An isoleucine on a helix of beta-phosphoglucomutase, the target, offers a hydrophobic foothold between a loop proline and a glutamine. The binder set against this site is a helical miniprotein of 87 residues. All structures and effects on binding described here are inferred by computation, and none is observed in an experiment.

Target sequence: MEYQGIIFDFNGTLFFDNDKHVKAWNEISKILRGKEITLEELHTKLNGTPNIQNILYFTDGKATKEELEKYSQKKEEYYRQFCKEDTEKFHLVDGVCEFFDHLKEKDIPFTIASASIKENIDFFIESFGLDRWIKPEDIVYDDGTYENKIAMFHKAADVIGIDMKDIRIYEDSNSGIRNAYDAGCEQIVVICDKENEEEFLKRPGVIEVMQDFSFAKEL

Starting binder: SRERFRRRFNKIEKRFQEVVKRSKDGDDDDDLEEIEDEVQDLLEELSDLLMDAIHSDDGGDDEDLEEFIKLFLQILEFQQSVRERRQ

Folding the sequences together gives this model.
């Protein structure tokens, strides 16, 4: 299946950062309830869940507007701190730089569509030098103007000037895959662990599953 | 704008009502898996709405935000009920 442009998700796709999110939530859990998150809680209640959902969970549904705002912001501050502290793992996924170089060489337009907030996007741009490949103004992020990620994917398609039917989307999450398909993409490539390959391959629009971008080293 | 947030909320609420109706029609694990996936999508969209409204200069009407949080808690309660049916 041929493509004329690419949209990439970021967290969990171009940058493996789940352990940093978990560490950040442990700090918030200690503040809000005096204890760390258990492995059971992580797997059954807090895996891939929005900030608001996690804060409501830690507060038994009682978090105020001020607490939701405060602790969502504080969690992302911890997350960024933990990213920087783990210098060994603070890099783009294996093969991403080579793939971006290849796409630039071939004049294939691409950008990022991320549910991340501006502060995290600015952090990623500075930390990974993303402006080597993508103009910062072309990166689509949660700036408060999009109803959902479907709308973000449509904006990203507009930014790169390619019809969604000719776009390949790289994603790692169930909701991202569903939103990519609902946006009109039928060329979804999923980044996931090997044990989850069969589950993801059955999802509508998914054409391939891989663990990283190391294939790009042979391009 | 406050009208933009209200429109997003209304769409989410409508989709939630349709999901609740469908949950009464389907009972096998494949039907409930689809329901649970859509419920998680609704929670993510409502979370984005809440955070956008909290951070917006003109989206800070406390009565609207309380309504949005109330729906969030209703969807969470429904999610738990679906998960219990899948056990």
């Amino acid at each position: 299946m041929e493509y004329q442009g690419i949209i990439f998700d970021f967290n969990g796709t171009l940058f493996f950062d789940n352990d940093k999110h978990v560490k950040a939530w442990n700090e918030i859990s200690k503040i809000l309830r005096g204890k760390e998150i258990t492995l059971e809680e992580l797997h059954t209640k807090l895996n891939g869940t929005p900030n608001i959902q996690n804060i409501l969970y830690f507060t038994d549904g009682k978090a105020t507007k001020e607490e939701l705002e405060k602790y969502s912001q504080k969690k992302e501050e911890y997350y960024r701190q933990f990213c920087k502290e783990d210098t060994e793992k603070f890099h783009l996924v294996d093969g991403v730089c080579e793939f971006f170089d290849h796409l630039k060489e071939k004049d294939i337009p691409f950008t990022i569509a991320s549910a991340s907030i501006k502060e995290n996007i600015d952090f990623f741009i500075e930390s990974f030098g993303l402006d080597r490949w993508i103009k910062p103004e072309d990166i689509v992020y949660d700036d408060g103007t999009y109803e959902n990620k479907i709308a973000m994917f449509h904006k990203a398609a507009d930014v790169i000037g390619i019809d969604m039917k000719d776009i390949r989307i790289y994603e790692d999450s169930n909701s991202g895959i569903r939103n990519a398909y609902d946006a009109g993409c039928e060329q979804i490539v999923v980044i996931c662990d090997k044990e989850n390959e069969e589950e993801f391959l059955k999802r509508p629009g998914v054409i391939e599953v891989m663990q990283d971008f190391s294939f790009a080293k042979e391009l | 704008s406050r009208e933009r947030f209200r429109r997003r909320f209304n769409k989410i609420e409508k989709r939630f009502q349709e999901v609740v109706k469908r949950s009464k029609d389907g009972d096998d694990d494949d039907d409930l898996e689809e329901i649970e996936d859509e419920v998680q999508d609704l929670l993510e969209e409502l979370s984005d709405l809440l955070m956008d409204a909290i951070h917006s200069d003109d989206g800070g009407d406390d009565e609207d935000l309380e309504e949005f949080i109330k729906l969030f808690l209703q969807i969470l309660e429904f999610q738990q009920s679906v998960r219990e049916r899948r056990q």

At the outset, binder Leu50 and Met51 of helix 2 and Phe72 of helix 3 gather around that isoleucine, target Ile52. Helix 2 also covers target Pro50 and forms salt bridges with Arg178, while helix 1 reaches the target loop bearing Gly144 and Glu147. Each candidate is compared with the baseline, meaning the best design so far.

Candidate 1 carries p.Leu73Met in helix 3, and predicted affinity increases. Leucine contacts only target Leu56, whereas methionine also reaches Asp60 and Gly61 in the adjoining loop, probably because its unbranched chain is longer and more flexible. Elsewhere, binder Leu43 meets target Gln53 and binder Ile69 meets target Leu56, though binder Asp62 loses its salt bridge to target Lys65. This becomes the baseline.

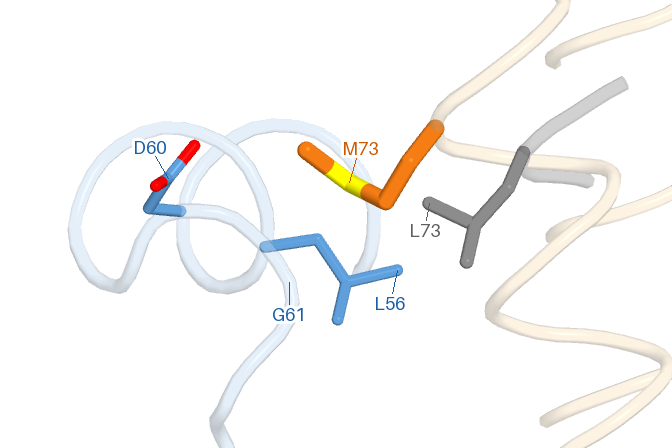
The p.Leu73Met site, with the old side chain in gray, the new one in orange, and target Leu56, Asp60 and Gly61 in blue. Only one of the repeated predictions is pictured each time, with dashes for its possible hydrogen bonds; the text goes by what most predictions agree on, which may be fewer bonds.

With p.Glu44His in helix 2, candidate 2 leaves computed binding about level. Histidine rests against target Pro50 as glutamate does, which suggests that this contact depends little on a negative charge. The baseline keeps Glu44.

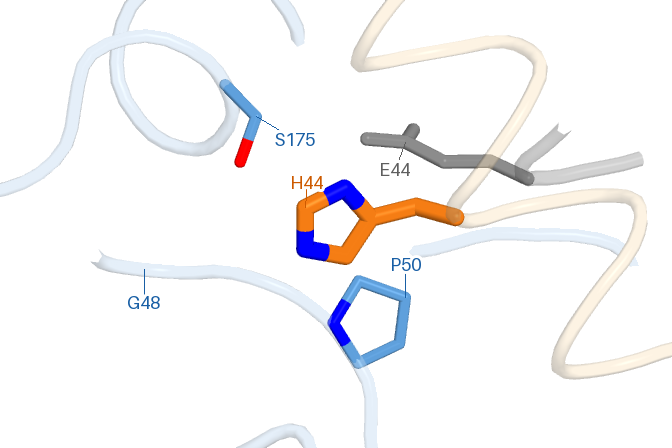
The p.Glu44His substitution beside target Gly48, Pro50 and Ser175.

Candidate 3, p.Asp52Ala in helix 2, outperforms the baseline in silico. Both side chains only graze target Gly144, so the contacts do not explain the gain. One possibility is that removing a carboxylate eases repulsion from an acidic target loop, whose Asp142 lies near binder Asp52 in the starting model. Ala52 is carried forward.

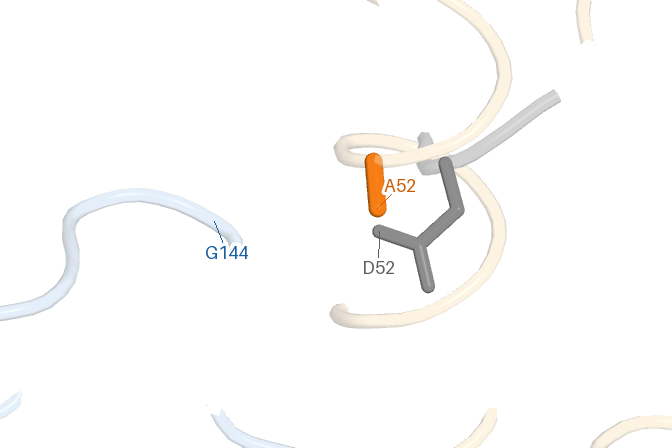
A close view of p.Asp52Ala with target Gly144.

Candidate 4 introduces p.His55Gln toward the end of helix 2, and predicted affinity is essentially unchanged. Histidine lies against target Glu69 and hydrogen bonds to it, while glutamine makes only a glancing contact. The bond seems to add little, perhaps because water competes for it. His55 stays.

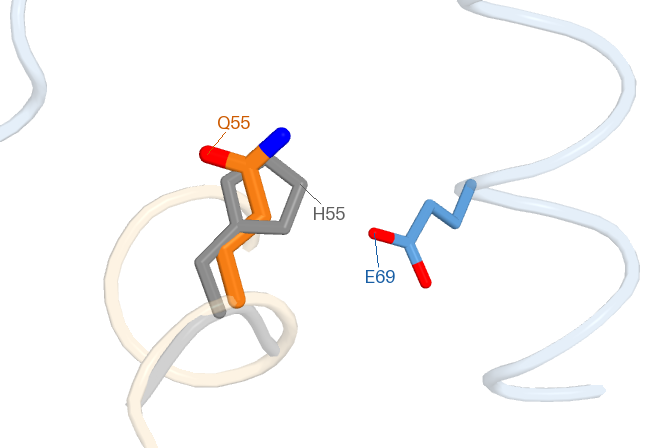
The p.His55Gln substitution and target Glu69.

For candidate 5, p.Glu33His in helix 2, the result is a near tie by the score. Neither residue keeps a stable contact with the target, consistent with a position outside the interface. The substitution is not retained.

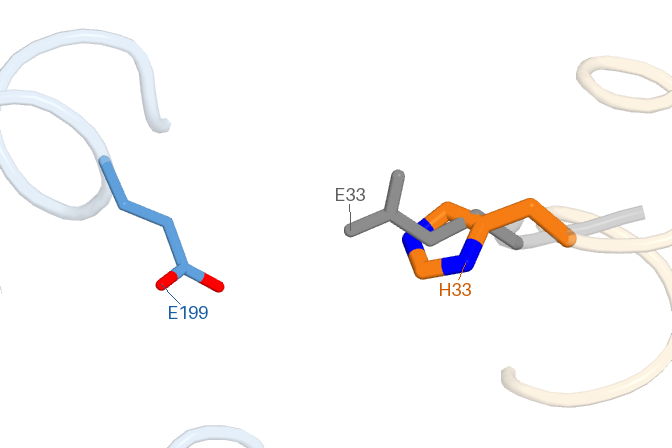
The p.Glu33His site, drawn with target Glu199.

Candidate 6 combines p.Leu43Ile/p.Glu45Gln/p.Leu50Phe in helix 2, and computed binding goes down sharply. Ile43 keeps the contact with target Gln53 and adds Pro50. Gln45 gives up the glutamate's hydrogen bond to target Asn148, merely brushing it and Glu147. Phe50 extends beyond target Ile52 to Lys65 and Leu68.

Meanwhile, binder Gln40 loses the hydrogen bond it makes to target Gln53 in the baseline, and binder Glu44 and Met51 leave target Pro50 and Ile52, respectively. The new shapes may unseat the helix, but no single substitution can be blamed. All three are dropped.

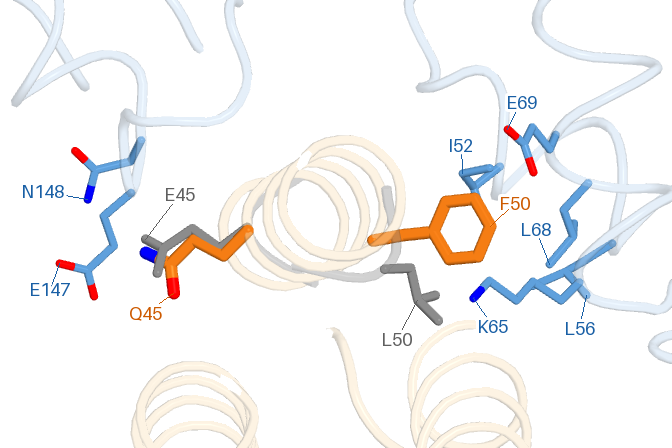
The p.Glu45Gln/p.Leu50Phe substitutions, with target residues including Ile52, Lys65, Leu68, Glu147 and Asn148.

Candidate 7, p.Ser47Ala/p.Gly60Glu/p.Gln79Tyr, is far inferior by the score. In helix 2, serine fits against target Pro50 and Ile52, but alanine retains only Pro50. Glu60 in the binder's loop and Tyr79 in helix 3 lose their predecessors' faint contacts with target Lys65 and Gln53, respectively. Binder Gln40 and Leu43 also disengage from target Gln53, and binder Met73 from target Asp60. A looser fit at position 47 may contribute, although the three effects cannot be separated. The baseline stands.

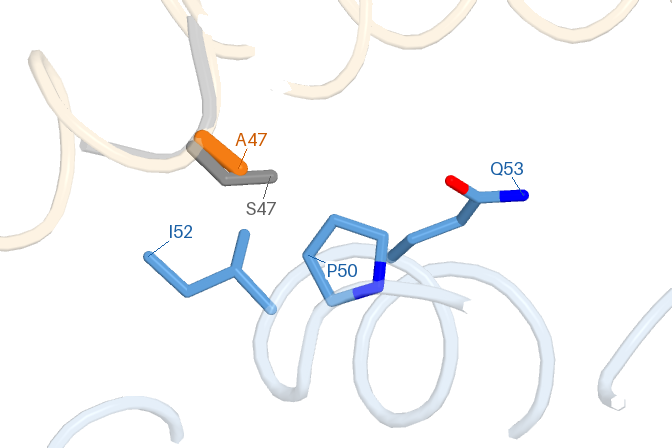
The p.Ser47Ala substitution among target Pro50, Ile52 and Gln53.

In candidate 8, p.Glu45Tyr/p.Asp48Tyr/p.Met51Arg in helix 2 is expected to leave affinity much as it is. Tyr48 removes a negative charge near target Asp142 and lies against Asp142, Glu147, Asn148 and Met152. Arg51 forms a salt bridge and a backbone hydrogen bond with that same aspartate, and binder Ile54 gains a backbone hydrogen bond to target Lys65. However, the methionine's contact with target Ile52 is gone, and Tyr45 touches target Asn148 without hydrogen bonding. Gains and losses may cancel, and the set is not adopted.

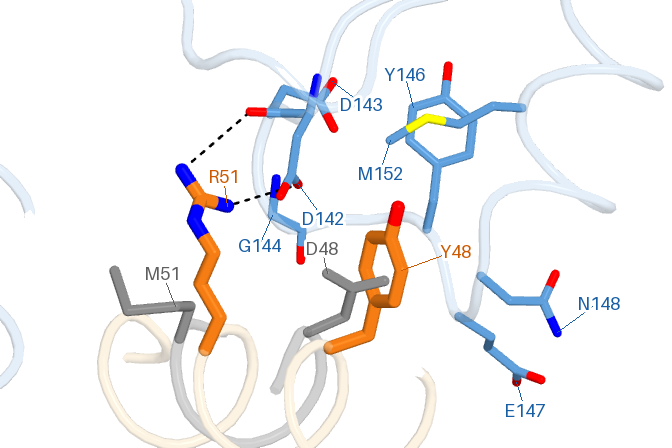
The p.Asp48Tyr/p.Met51Arg substitutions, with target residues including Asp142, Glu147, Asn148 and Met152.

Candidate 9 carries p.Ser47Ile alone, and predicted affinity decreases steeply. Isoleucine touches target Gln53 as well as Pro50 and Ile52, but binder Gln40 and Leu43 lose their hold on Gln53, and binder Glu44 leaves Pro50. New salt bridges, from binder Arg8 to target Glu147 and binder Glu44 to target Arg178, do not compensate. The branched side chain probably acts as a wedge where serine lets the helix sit close. Ser47 remains.

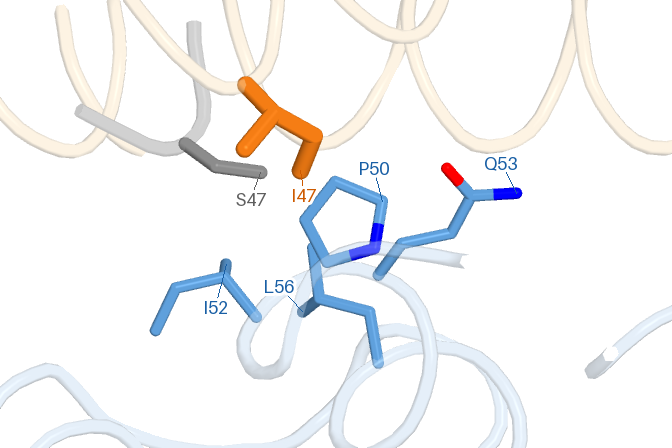
A close view of p.Ser47Ile with target Pro50, Ile52, Gln53 and Leu56.

Candidate 10, p.Met73Phe in helix 3, underperforms in silico by a wide margin. The ring keeps the contact with target Gly61 but misses Asp60, and binder Leu43 parts from target Gln53. Since methionine also fares better than leucine, this position appears to reward flexible reach more than hydrophobic bulk. Met73 is kept.

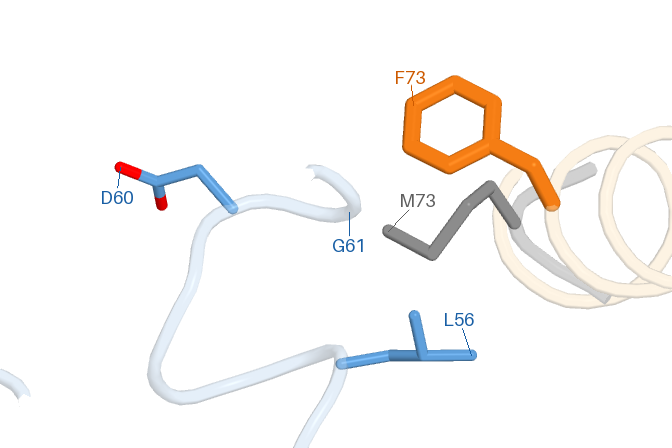
The p.Met73Phe substitution beside target Leu56, Asp60 and Gly61.

The substitution in candidate 11, p.Gln40Asn in helix 2, is expected to reduce affinity greatly. Glutamine hydrogen bonds to target Gln53, whereas asparagine finds no lasting partner, and binder Met73 also slips off target Asp60. The amide is the same but the chain is one methylene shorter, so insufficient reach is the likely cause. The baseline retains Gln40.

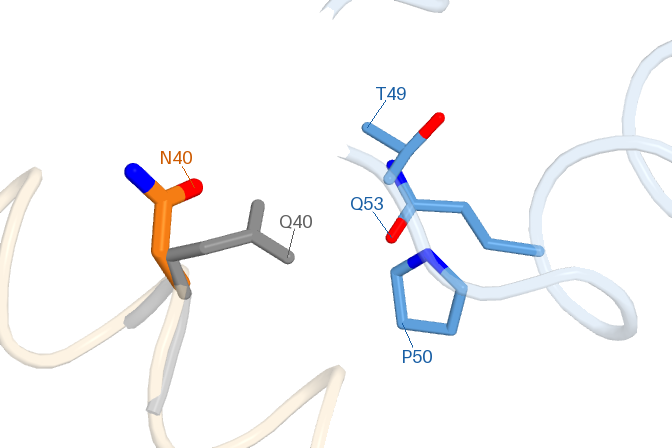
The p.Gln40Asn site with target Thr49, Pro50 and Gln53.

With p.Gln79Glu in helix 3, computed binding goes down for candidate 12. Either residue only skims target Gln53, and the changes in contact occur elsewhere. Binder Ala52 settles against target Gly144, but binder Gln40 loses its bond to Gln53, and binder Arg8 and Met73 separate from target Glu147 and Asp60, respectively. The added charge may shift the binder, though the local contact does not show how. Gln79 stays.

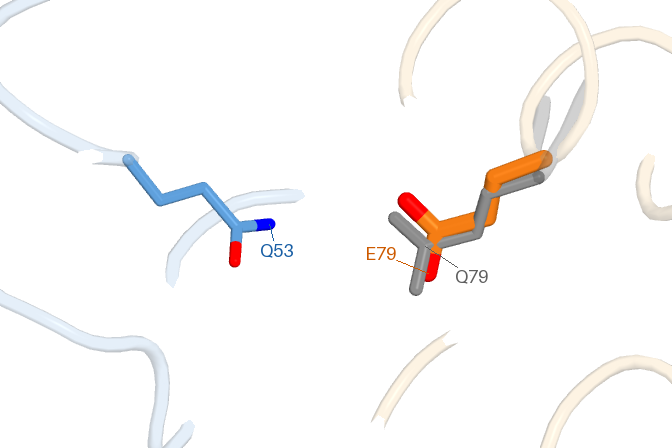
The p.Gln79Glu substitution and target Gln53.

Candidate 13, p.Lys11Asn in helix 1, performs on a par with the baseline in silico. The lysine forms a salt bridge with target Glu147 in the starting model but is only marginally in contact by now, and asparagine has no consistent contact. There seems to be little to lose here, and the baseline is unchanged.

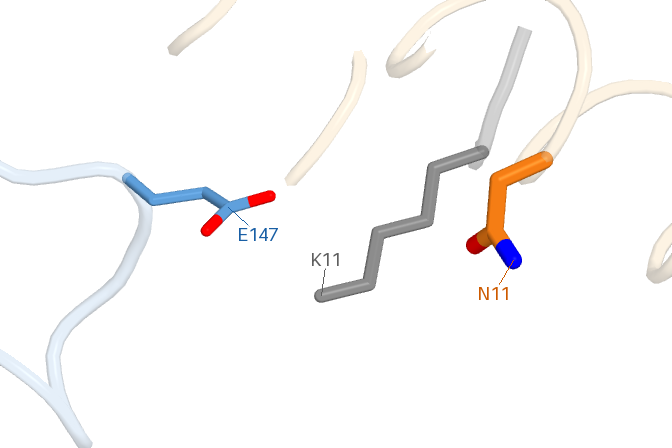
A close view of p.Lys11Asn with target Glu147.

Candidate 14 combines p.Asp37Asn/p.Glu44Thr/p.Phe72His and is superior by the score. In helix 2, Asn37 lies against target Arg178 as aspartate does, and Thr44 stays on target Pro50 while giving up the glutamate's hydrogen bond to Ser175. In helix 3, His72 keeps the contacts with target Gln53 and Leu56 but no longer reaches Ile52. Binder Ile69 leaves target Leu56, and binder Arg83 comes near the similarly charged target Lys45.

These contacts do not readily account for the gain. Shedding two negative charges may help against an acidic target, or a polar ring may better suit target Gln53, but neither idea is tested alone. All three substitutions enter the baseline.

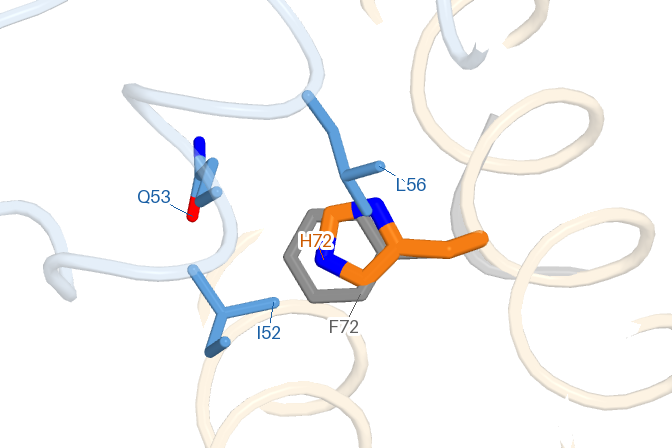
The p.Phe72His substitution among target Ile52, Gln53 and Leu56.

Candidate 15 places p.Ser47Val in helix 2, and predicted affinity decreases markedly. Serine nestles against target Pro50 and Ile52, but the valine design cannot be placed reliably on the target, so its contacts are unknown. Crowding by a branched side chain is plausible, as with isoleucine. The substitution is discarded.

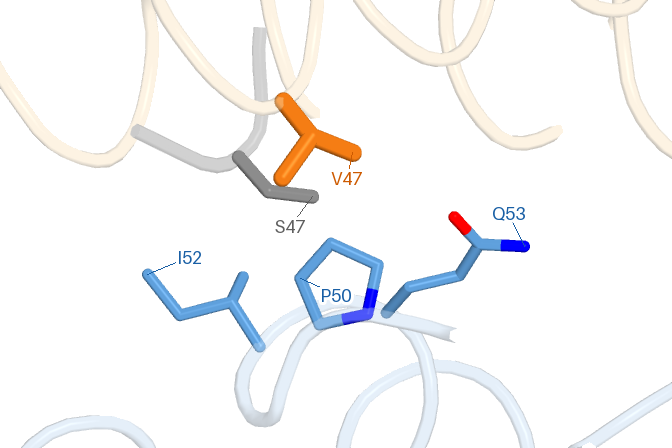
The p.Ser47Val site with target Pro50, Ile52 and Gln53.

The best design overall is candidate 14, which differs from the start by p.Asp37Asn/p.Glu44Thr/p.Asp52Ala/p.Phe72His/p.Leu73Met. It is far superior to the starting binder by the score, and its interface is modelled with confidence.

Final binder: SRERFRRRFNKIEKRFQEVVKRSKDGDDDDDLEEIENEVQDLLTELSDLLMAAIHSDDGGDDEDLEEFIKLHMQILEFQQSVRERRQ

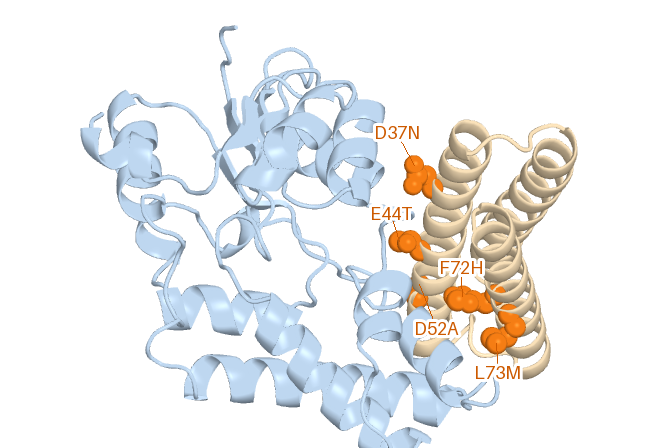
The whole final complex, with the target in pale blue, the binder in pale orange and the side chains that differ from the start as orange spheres.

Against this target, the predictions favor a binder whose helix 2 lies close along target Pro50, Ile52 and Gln53. Binder position 47 does best with a small serine, and position 40 with a glutamine long enough to hydrogen bond to target Gln53. Every candidate modelled as losing that bond underperforms. Binder Leu43, Leu50 and Met51 supply the surrounding hydrophobic contacts, Asp41 pairs with target Arg178, and a flexible methionine at position 73 reaches target Asp60 and Gly61.

The predictions also favor alanine over aspartate at binder position 52 and, as a group, Asn37, Thr44 and His72. Positions 11, 33, 44 and 55 tolerate the substitutions tried. The changes to avoid in the binder are branching at 47, a shorter amide at 40, phenylalanine at 73 and glutamate at 79. Extra contacts from a larger side chain are not expected to help when they cost its neighbors their fit around target Pro50 and Gln53.